Mutations at the interface between a helical minibinder and a bacterial cupin

A lone arginine stands among the largely hydrophobic strand residues of the binding site on the target, a bacterial cupin domain-containing protein. The rest of the site comes from loop and helical residues near the start of its chain. The binder is a helical miniprotein of 73 residues. None of the binders described here has been made or assayed; their structures and binding effects are all computed.

Target sequence: MKHAHFPDVDGIDALALGLQGAEKMKVKLLSENSVCLELEPGGSSPDHNHEDKERLVVMSGAGEFKTHEGRRPLQPCDFIEFEADEQHQIINTGDEPLVLMCFRNQQ

Starting binder sequence: GKTVNMKKLLKEHFSPEEMALFEEEMDLGEFDGSDENMMKLAMAMAKVIKKNPKLLDKTFDFFMDFHDKAMAQ

Modelled complex:
């Protein structure tokens, strides 16, 4: 059994989790299947791909996502799904923290 | 996994006024921990936070509680 209180969940620097290329990004573990990603202004995820689908929901802030097709804006309540092996990056182009929920592990 | 009575769980975390925000964005029935329900919940949370940014921490706390209950053996 696991129990946690979200205000007590410290963010882990993405680089400490092996996410090479991340800048000003922290990961807060929510569950076995989900994390909260927090990017400070100017921060970014790795520009990468991976075998699993990735689903994200923008909870707060603003930014952009980048793929081979270019950059697209991100706003609260946006849903994004990156396919397996699709190159992508999340970028905080704004002045406030960009907060996303991310579901990486499949049921 | 188990189903969770969403209306009951929301009452444990939110005031009646705050619950009304969730009622506008999702049906308050029985939810299991499927990927579909997790996504529905995440979308509702984002919409509630957009309407009341002060609720960010509470909505995440609520989500973690839901997941713990839905995944209990």
């Amino acid at each position: 059994m696991k129990h946690a209180h979200f205000p007590d969940v410290d963010g882990i620097d993405a680089l400490a989790l092996g996410l090479q290329g991340a800048e000003k990004m922290k990961v807060k573990l929510l569950s076995e299947n989900s994390v909260c990603l927090e990017l400070e202004p100017g921060g970014s995820s790795p520009d990468h791909n991976h075998e699993d689908k990735e689903r994200l929901v923008v909870m707060s802030g603003a930014g952009e996502f980048k793929t081979h097709e270019g950059r697209r804006p991100l706003q609260p309540c946006d849903f994004i799904e990156f396919e397996a092996d699709e190159q992508h990056q999340i970028i905080n182009t704004g002045d406030e923290p960009l907060v996303l929920m991310c579901f990486r592990n499949q049921q | 996994g188990k189903t969770v009575n969403m209306k009951k769980l929301l009452k444990e975390h939110f005031s009646p006024e705050e619950m009304a925000l969730f009622e506008e964005e999702m049906d308050l029935g029985e939810f299991d921990g499927s990927d579909e329900n997790m996504m529905k919940l995440a979308m509702a949370m984002a919409k509630v936070i957009k309407k009341n940014p002060k609720l960010l921490d509470k909505t995440f706390d609520f989500f973690m509680d839901f997941h713990d209950k839905a995944m209990a053996q």

In the starting model, binder helix 3 lies across the target's strands, with M39, A42, M43, M45, A46, K47, I49 and K50 covering a surface formed by target R55, V57, M59, C77, F79, M101 and F103. On binder helix 4, F60, F63 and M64 gather around target L30, while D57 and D61 face target H5, F6 and P7. Every mutation is in the binder, and each variant is compared with the parent sequence, meaning the best design up to that point.

1. D61E is predicted to impair binding. The aspartate on helix 4 hydrogen-bonds to target H5 and to the backbone of target F6. Glutamate keeps the charge, the bond to H5 and the packing against both residues, but loses the backbone bond. Its extra methylene probably carries the carboxylate beyond the position that serves both partners. The starting design remains the parent sequence.

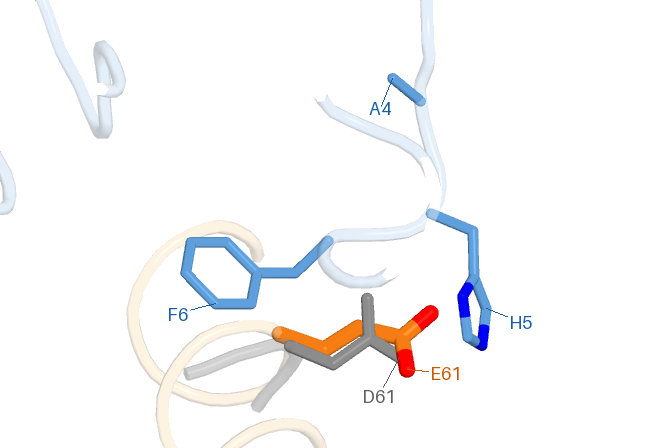
D61E, with the old side chain in gray, the new one in orange, and target A4, H5 and F6 in blue. Each close-up shows one of several predicted models, with close polar atoms joined by dashes; a bond that most other predictions lack is treated as absent in the text.

2. With F63L, computed binding goes down sharply. The phenylalanine rests against target L30, M101 and F103, whereas the leucine variant cannot be placed reliably on the target. Leucine is hydrophobic too, so the result suggests that this patch needs the reach and flat face of an aromatic ring. The mutation is discarded.

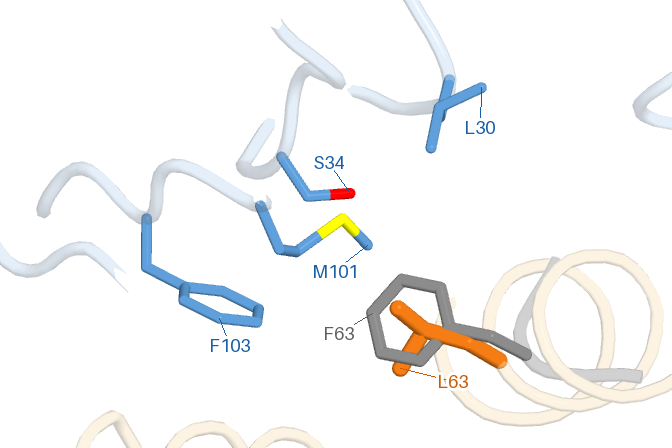
F63L beside target L30, S34, M101 and F103.

3. F63Y is predicted to improve binding and enters the parent sequence. Tyrosine keeps an aromatic ring against target L30 and M101, and although contact with target F103 drops out of this model, a hydrogen bond forms to target S34. The gain plausibly comes from pairing a hydroxyl with a serine at the edge of the hydrophobic patch while preserving the ring that leucine lacks.

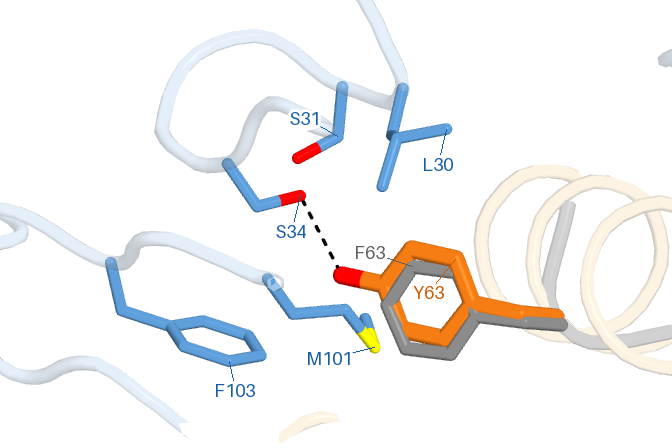
F63Y with target L30, S31, S34, M101 and F103.

4. A42H/D61S ranks far lower than the new parent sequence and is not retained. Before the change, binder A42 touches target F103, and binder D61 makes its hydrogen bonds to target H5 and F6; afterward, no dependable complex is predicted. Histidine may crowd the space between helix 3 and the strands, and serine may be too short to replace the aspartate, but the effects cannot be separated here.

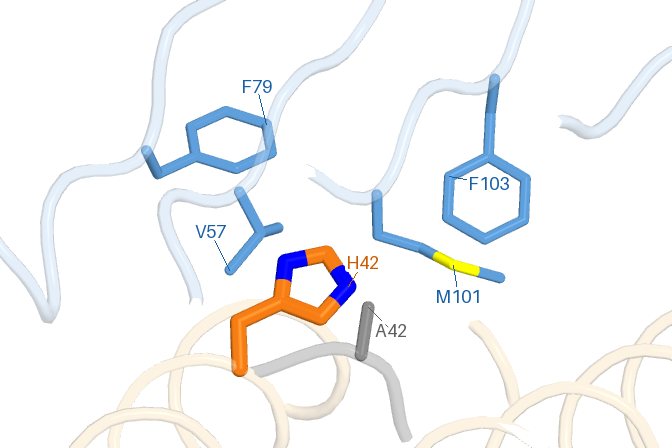
A42H among target V57, F79, M101 and F103.

5. Predicted affinity decreases greatly for A46V/M64E, leaving the parent sequence unchanged. Binder A46 lies against target M59 and C77, and binder M64 against the nonpolar side chains of target F6, V9 and L30. The variant's binding mode is uncertain, so its contacts cannot be read. Burying a glutamate among these groups would be costly, and a branched valine might fit poorly where alanine sits; either or both could be responsible.

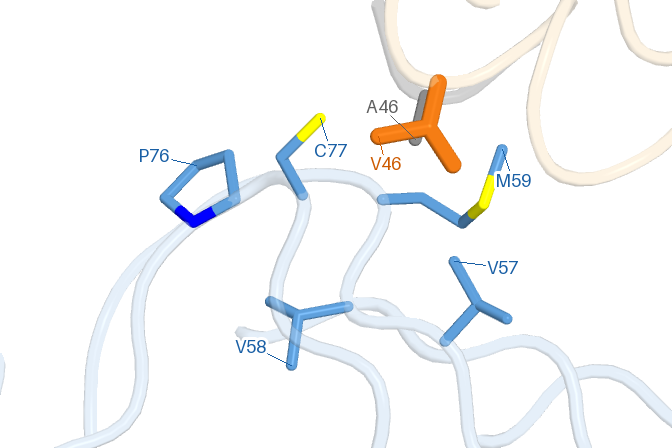
A46V facing target V57, V58, M59, P76 and C77.

6. A46L/I49F is predicted to be strongly deleterious and is set aside. Both original residues sit on helix 3 and meet target M59, with the alanine also touching target C77. With both enlarged, the model finds no convincing placement for the binder. Overpacking around target M59 is a reasonable inference, although neither mutation is examined alone.

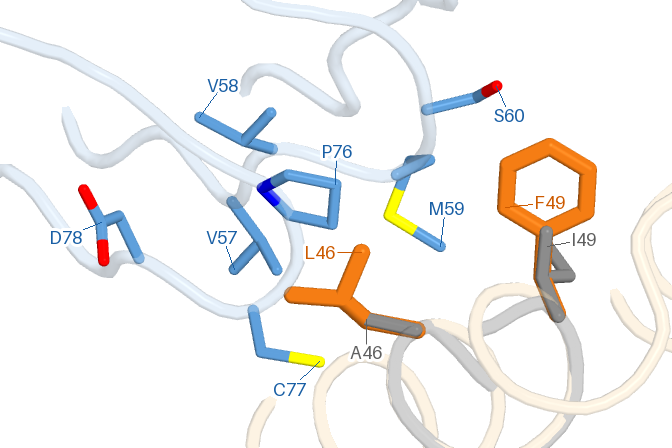
A46L/I49F superimposed on the parent's pose, near target V57, M59, S60 and C77.

7. K50V ranks much lower, so the lysine stays. On helix 3, K50 leans against target C77. Valine keeps that contact and adds target P76, but the neighboring binder residue I49 loses its packing against target M59. A short, beta-branched residue is less favorable in a helix and may alter how this segment sits, at a cost that the added contact does not repay.

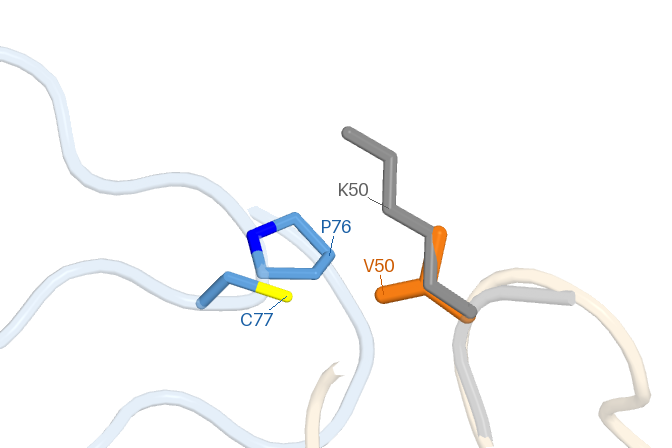
K50V next to target P76 and C77.

8. Computed binding goes down with D68I, which is not carried forward. The aspartate on helix 4 only grazes target K2, while isoleucine packs against it. Closer contact comes at the price of a negative charge near a lysine, and the loss of that attraction may matter more than the packing gained.

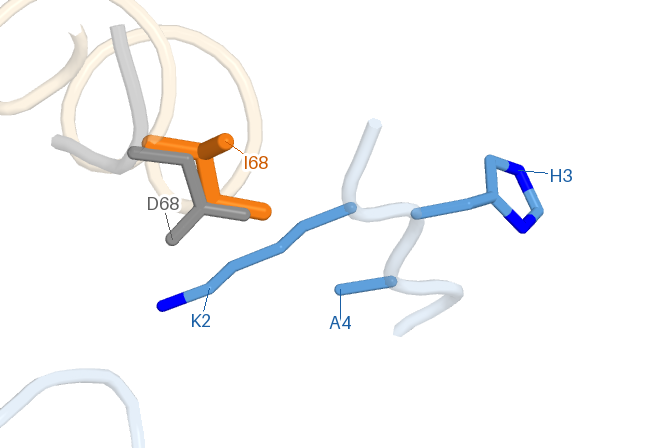
D68I alongside target K2, H3 and A4.

9. Predicted affinity increases with H67Q, which joins F63Y in the parent sequence. Glutamine lies against target S31 just as histidine does, and one turn back along helix 4, binder Y63 now packs against its hydrogen-bond partner, target S34. The flexible amide side chain may let the tyrosine settle more closely, so the benefit could be indirect.

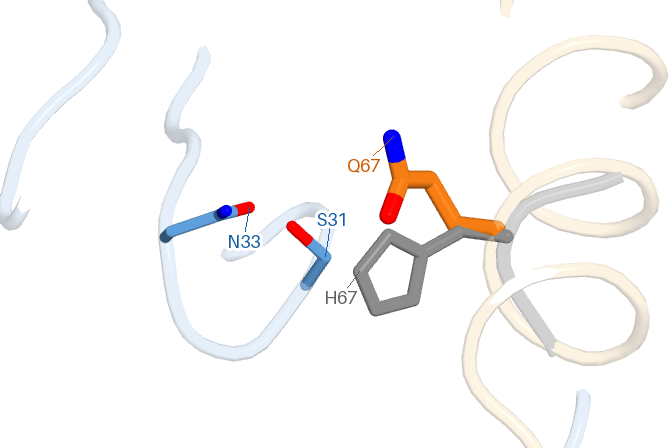
H67Q near target S31 and N33.

10. D35R/K47W is predicted to be deleterious, and neither mutation is kept. Binder D35, on helix 3, forms a salt bridge with target R55, the arginine of the strand surface. Its replacement puts a positive charge beside R55, though it also hydrogen-bonds to the backbone of target Q106. Tryptophan touches target C77 as the lysine does. Elsewhere, binder M43 trades target C77 for F79, binder Q67 gains a hydrogen bond to target S31, and binder D61 stops packing against target F6. Charge repulsion is a likely contributor, but the paired mutations leave the cause open.

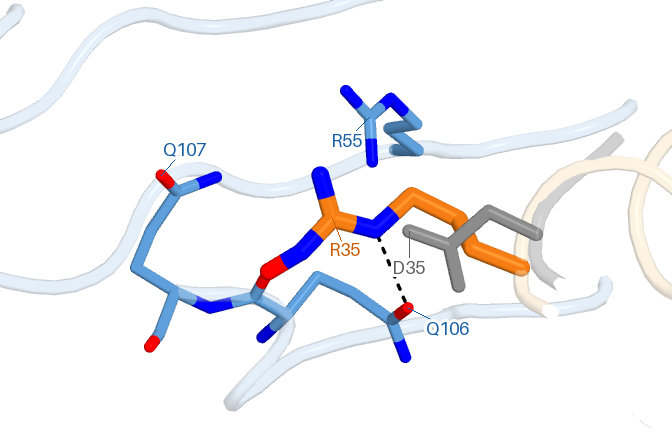
D35R with target R55, Q106 and Q107.

11. D35V ranks lower than the parent sequence and is dropped. Valine makes contact with target R55, Q106 and Q107 but cannot form the salt bridge, and packing between binder D61 and target F6 is again lost. Since a neutral residue also falls short, the attraction between aspartate and arginine appears valuable in itself.

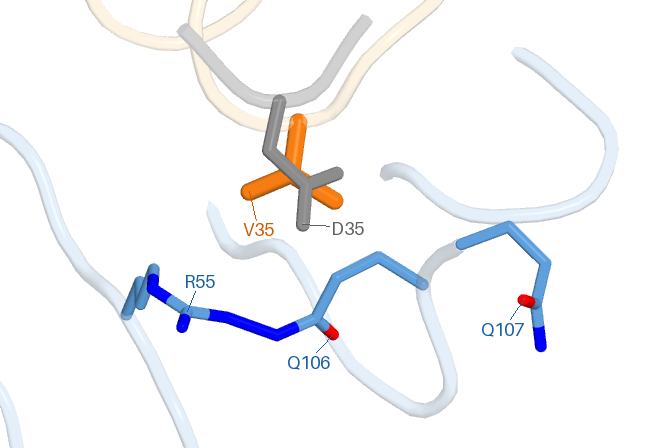
D35V beside target R55, Q106 and Q107.

12. D57N is predicted to be roughly neutral, and the parent sequence keeps its aspartate. That residue, on helix 4, touches target F6 and P7, while asparagine touches only P7. The side chains are similar in shape, and the result suggests that the charge here contributes little.

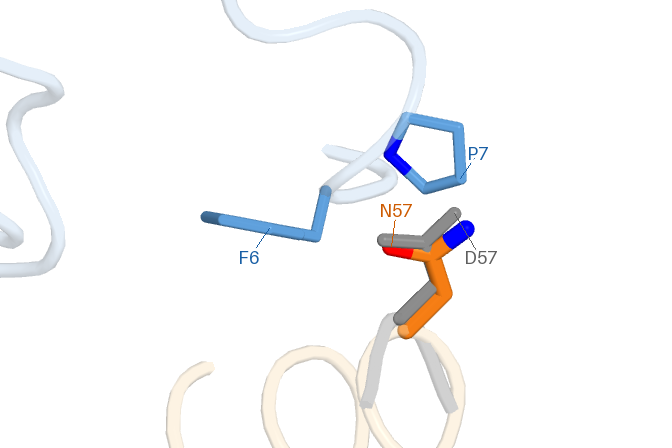
D57N next to target F6 and P7.

13. M45Q is predicted to impair binding severely and is rejected. The methionine on helix 3 spans target M59 and M101, of which glutamine retains only M59. The changes spread along the helix: binder D35 loses its salt bridge to target R55, binder A42 loses target V57, and binder M43 moves from target C77 to F79. A polar amide probably suits the target's methionines poorly and may unsettle the seating of the helix.

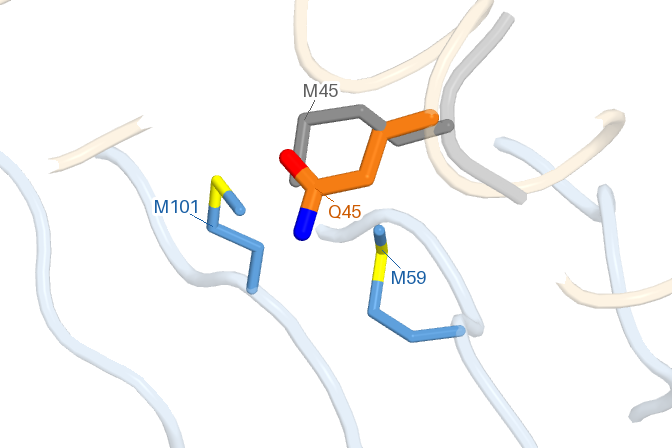
M45Q facing target M59 and M101.

14. For D61Q, predicted affinity decreases steeply, and the aspartate is retained. Glutamine still touches and hydrogen-bonds to target H5, but gives up both the packing and the backbone bond at target F6. Binder I49 also loses contact with target M59. Together with D61E, this suggests that the longer side chain is a poor geometric match, and removing the charge may add to the penalty.

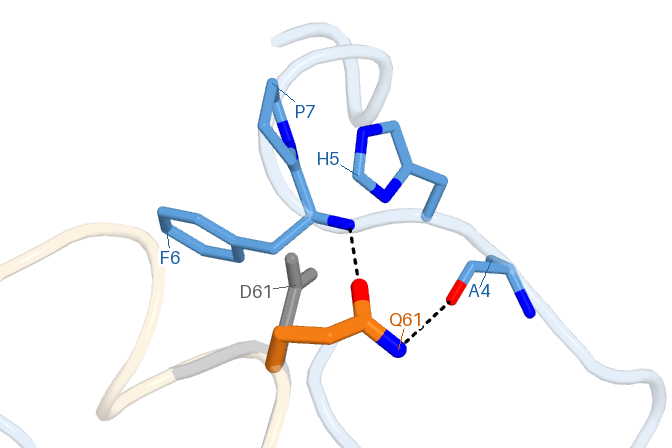
D61Q with target A4, H5, F6 and P7.

15. L10A/M38S is predicted to be beneficial, and both mutations pass into the parent sequence. Position 10, on helix 1, has no persistent contact with the target as either leucine or alanine. On helix 3, M38 only brushes target N33 and F103, and serine remains marginally in touch with F103. Packing is lost between binder M43 and target C77, and between binder D61 and target F6. These contacts do not explain the gain, and it cannot be assigned to either mutation.

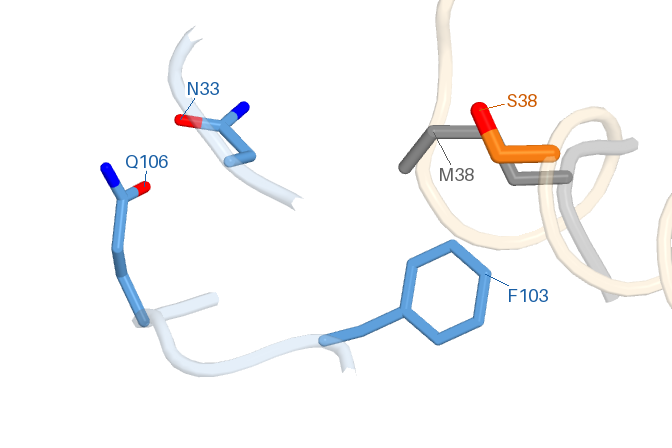
M38S near target N33, F103 and Q106.

16. Computed binding goes down for M64Q, so methionine is kept. In the current parent sequence, M64 nestles among target A4, F6, V9 and L30. Glutamine holds on to L30 alone and adds a hydrogen bond to the backbone of target L29. The new bond apparently fails to compensate for the lost hydrophobic packing.

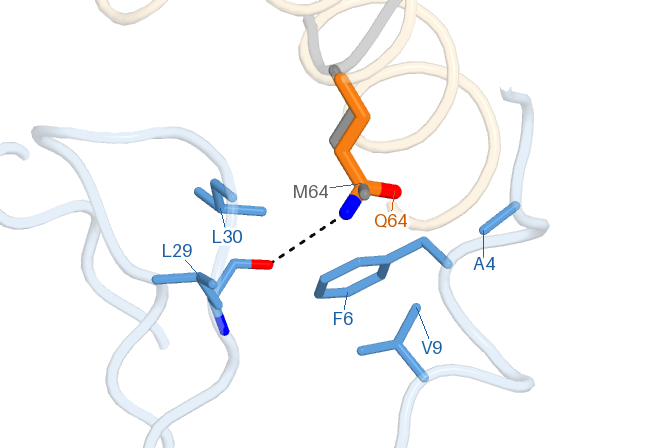
M64Q among target A4, F6, V9, L29 and L30.

17. A42R ranks far lower and is not adopted. The alanine sits against target M101 and F103, and with arginine in its place the binder has no reliably modelled orientation. A long, charged side chain probably cannot be accommodated where helix 3 approaches this hydrophobic surface, a reading consistent with the earlier variant containing A42H.

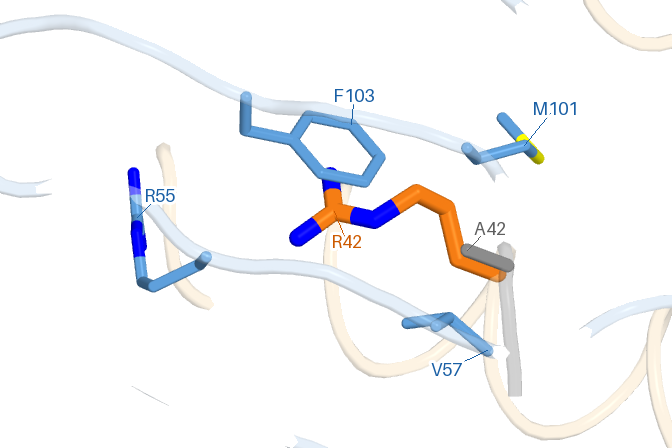
A42R superimposed on the parent's pose, with target R55, V57, M101 and F103.

The best design overall is variant 15, which carries L10A/M38S/F63Y/H67Q. It ranks far higher than the starting design in predicted binding, and its interface is modelled with confidence.

Final binder sequence: GKTVNMKKLAKEHFSPEEMALFEEEMDLGEFDGSDENSMKLAMAMAKVIKKNPKLLDKTFDFYMDFQDKAMAQ

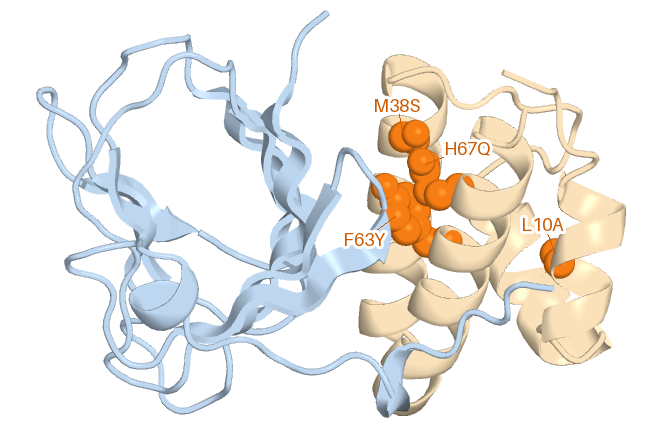
The final complex, with the target in pale blue, the binder in pale orange, and side chains that differ from the start as orange spheres.

The predictions favor a binder that covers the target's hydrophobic strands with closely fitted nonpolar side chains. On helix 3, this means methionine at position 45 against target M59 and M101, and a small residue at 42. Alanine at 46 also appears suitable, though the evidence comes only from paired mutations. On helix 4, position 64 favors methionine against target A4, F6, V9 and L30. Position 63 favors an aromatic ring, best supplied by tyrosine, which in the final model contacts target L30, M101 and F103 and hydrogen-bonds to target S34. Binder M39, M43 and F60 complete this hydrophobic face, but no variant probes them.

Around that core, the predictions favor specific polar residues: aspartate at 35 to pair with target R55, aspartate at 61 to reach both target H5 and the F6 backbone, and glutamine at 67 beside target S31. Position 57 accepts aspartate or asparagine, and L10A/M38S is favored as a pair for reasons that remain unclear. The changes to avoid, on this computed evidence, are extra bulk where helix 3 lies close to the strands, polar replacements for binder M45 and M64, a longer side chain at 61, and hydrophobic replacements for binder D35, K50 and D68, even when they add contact with the target.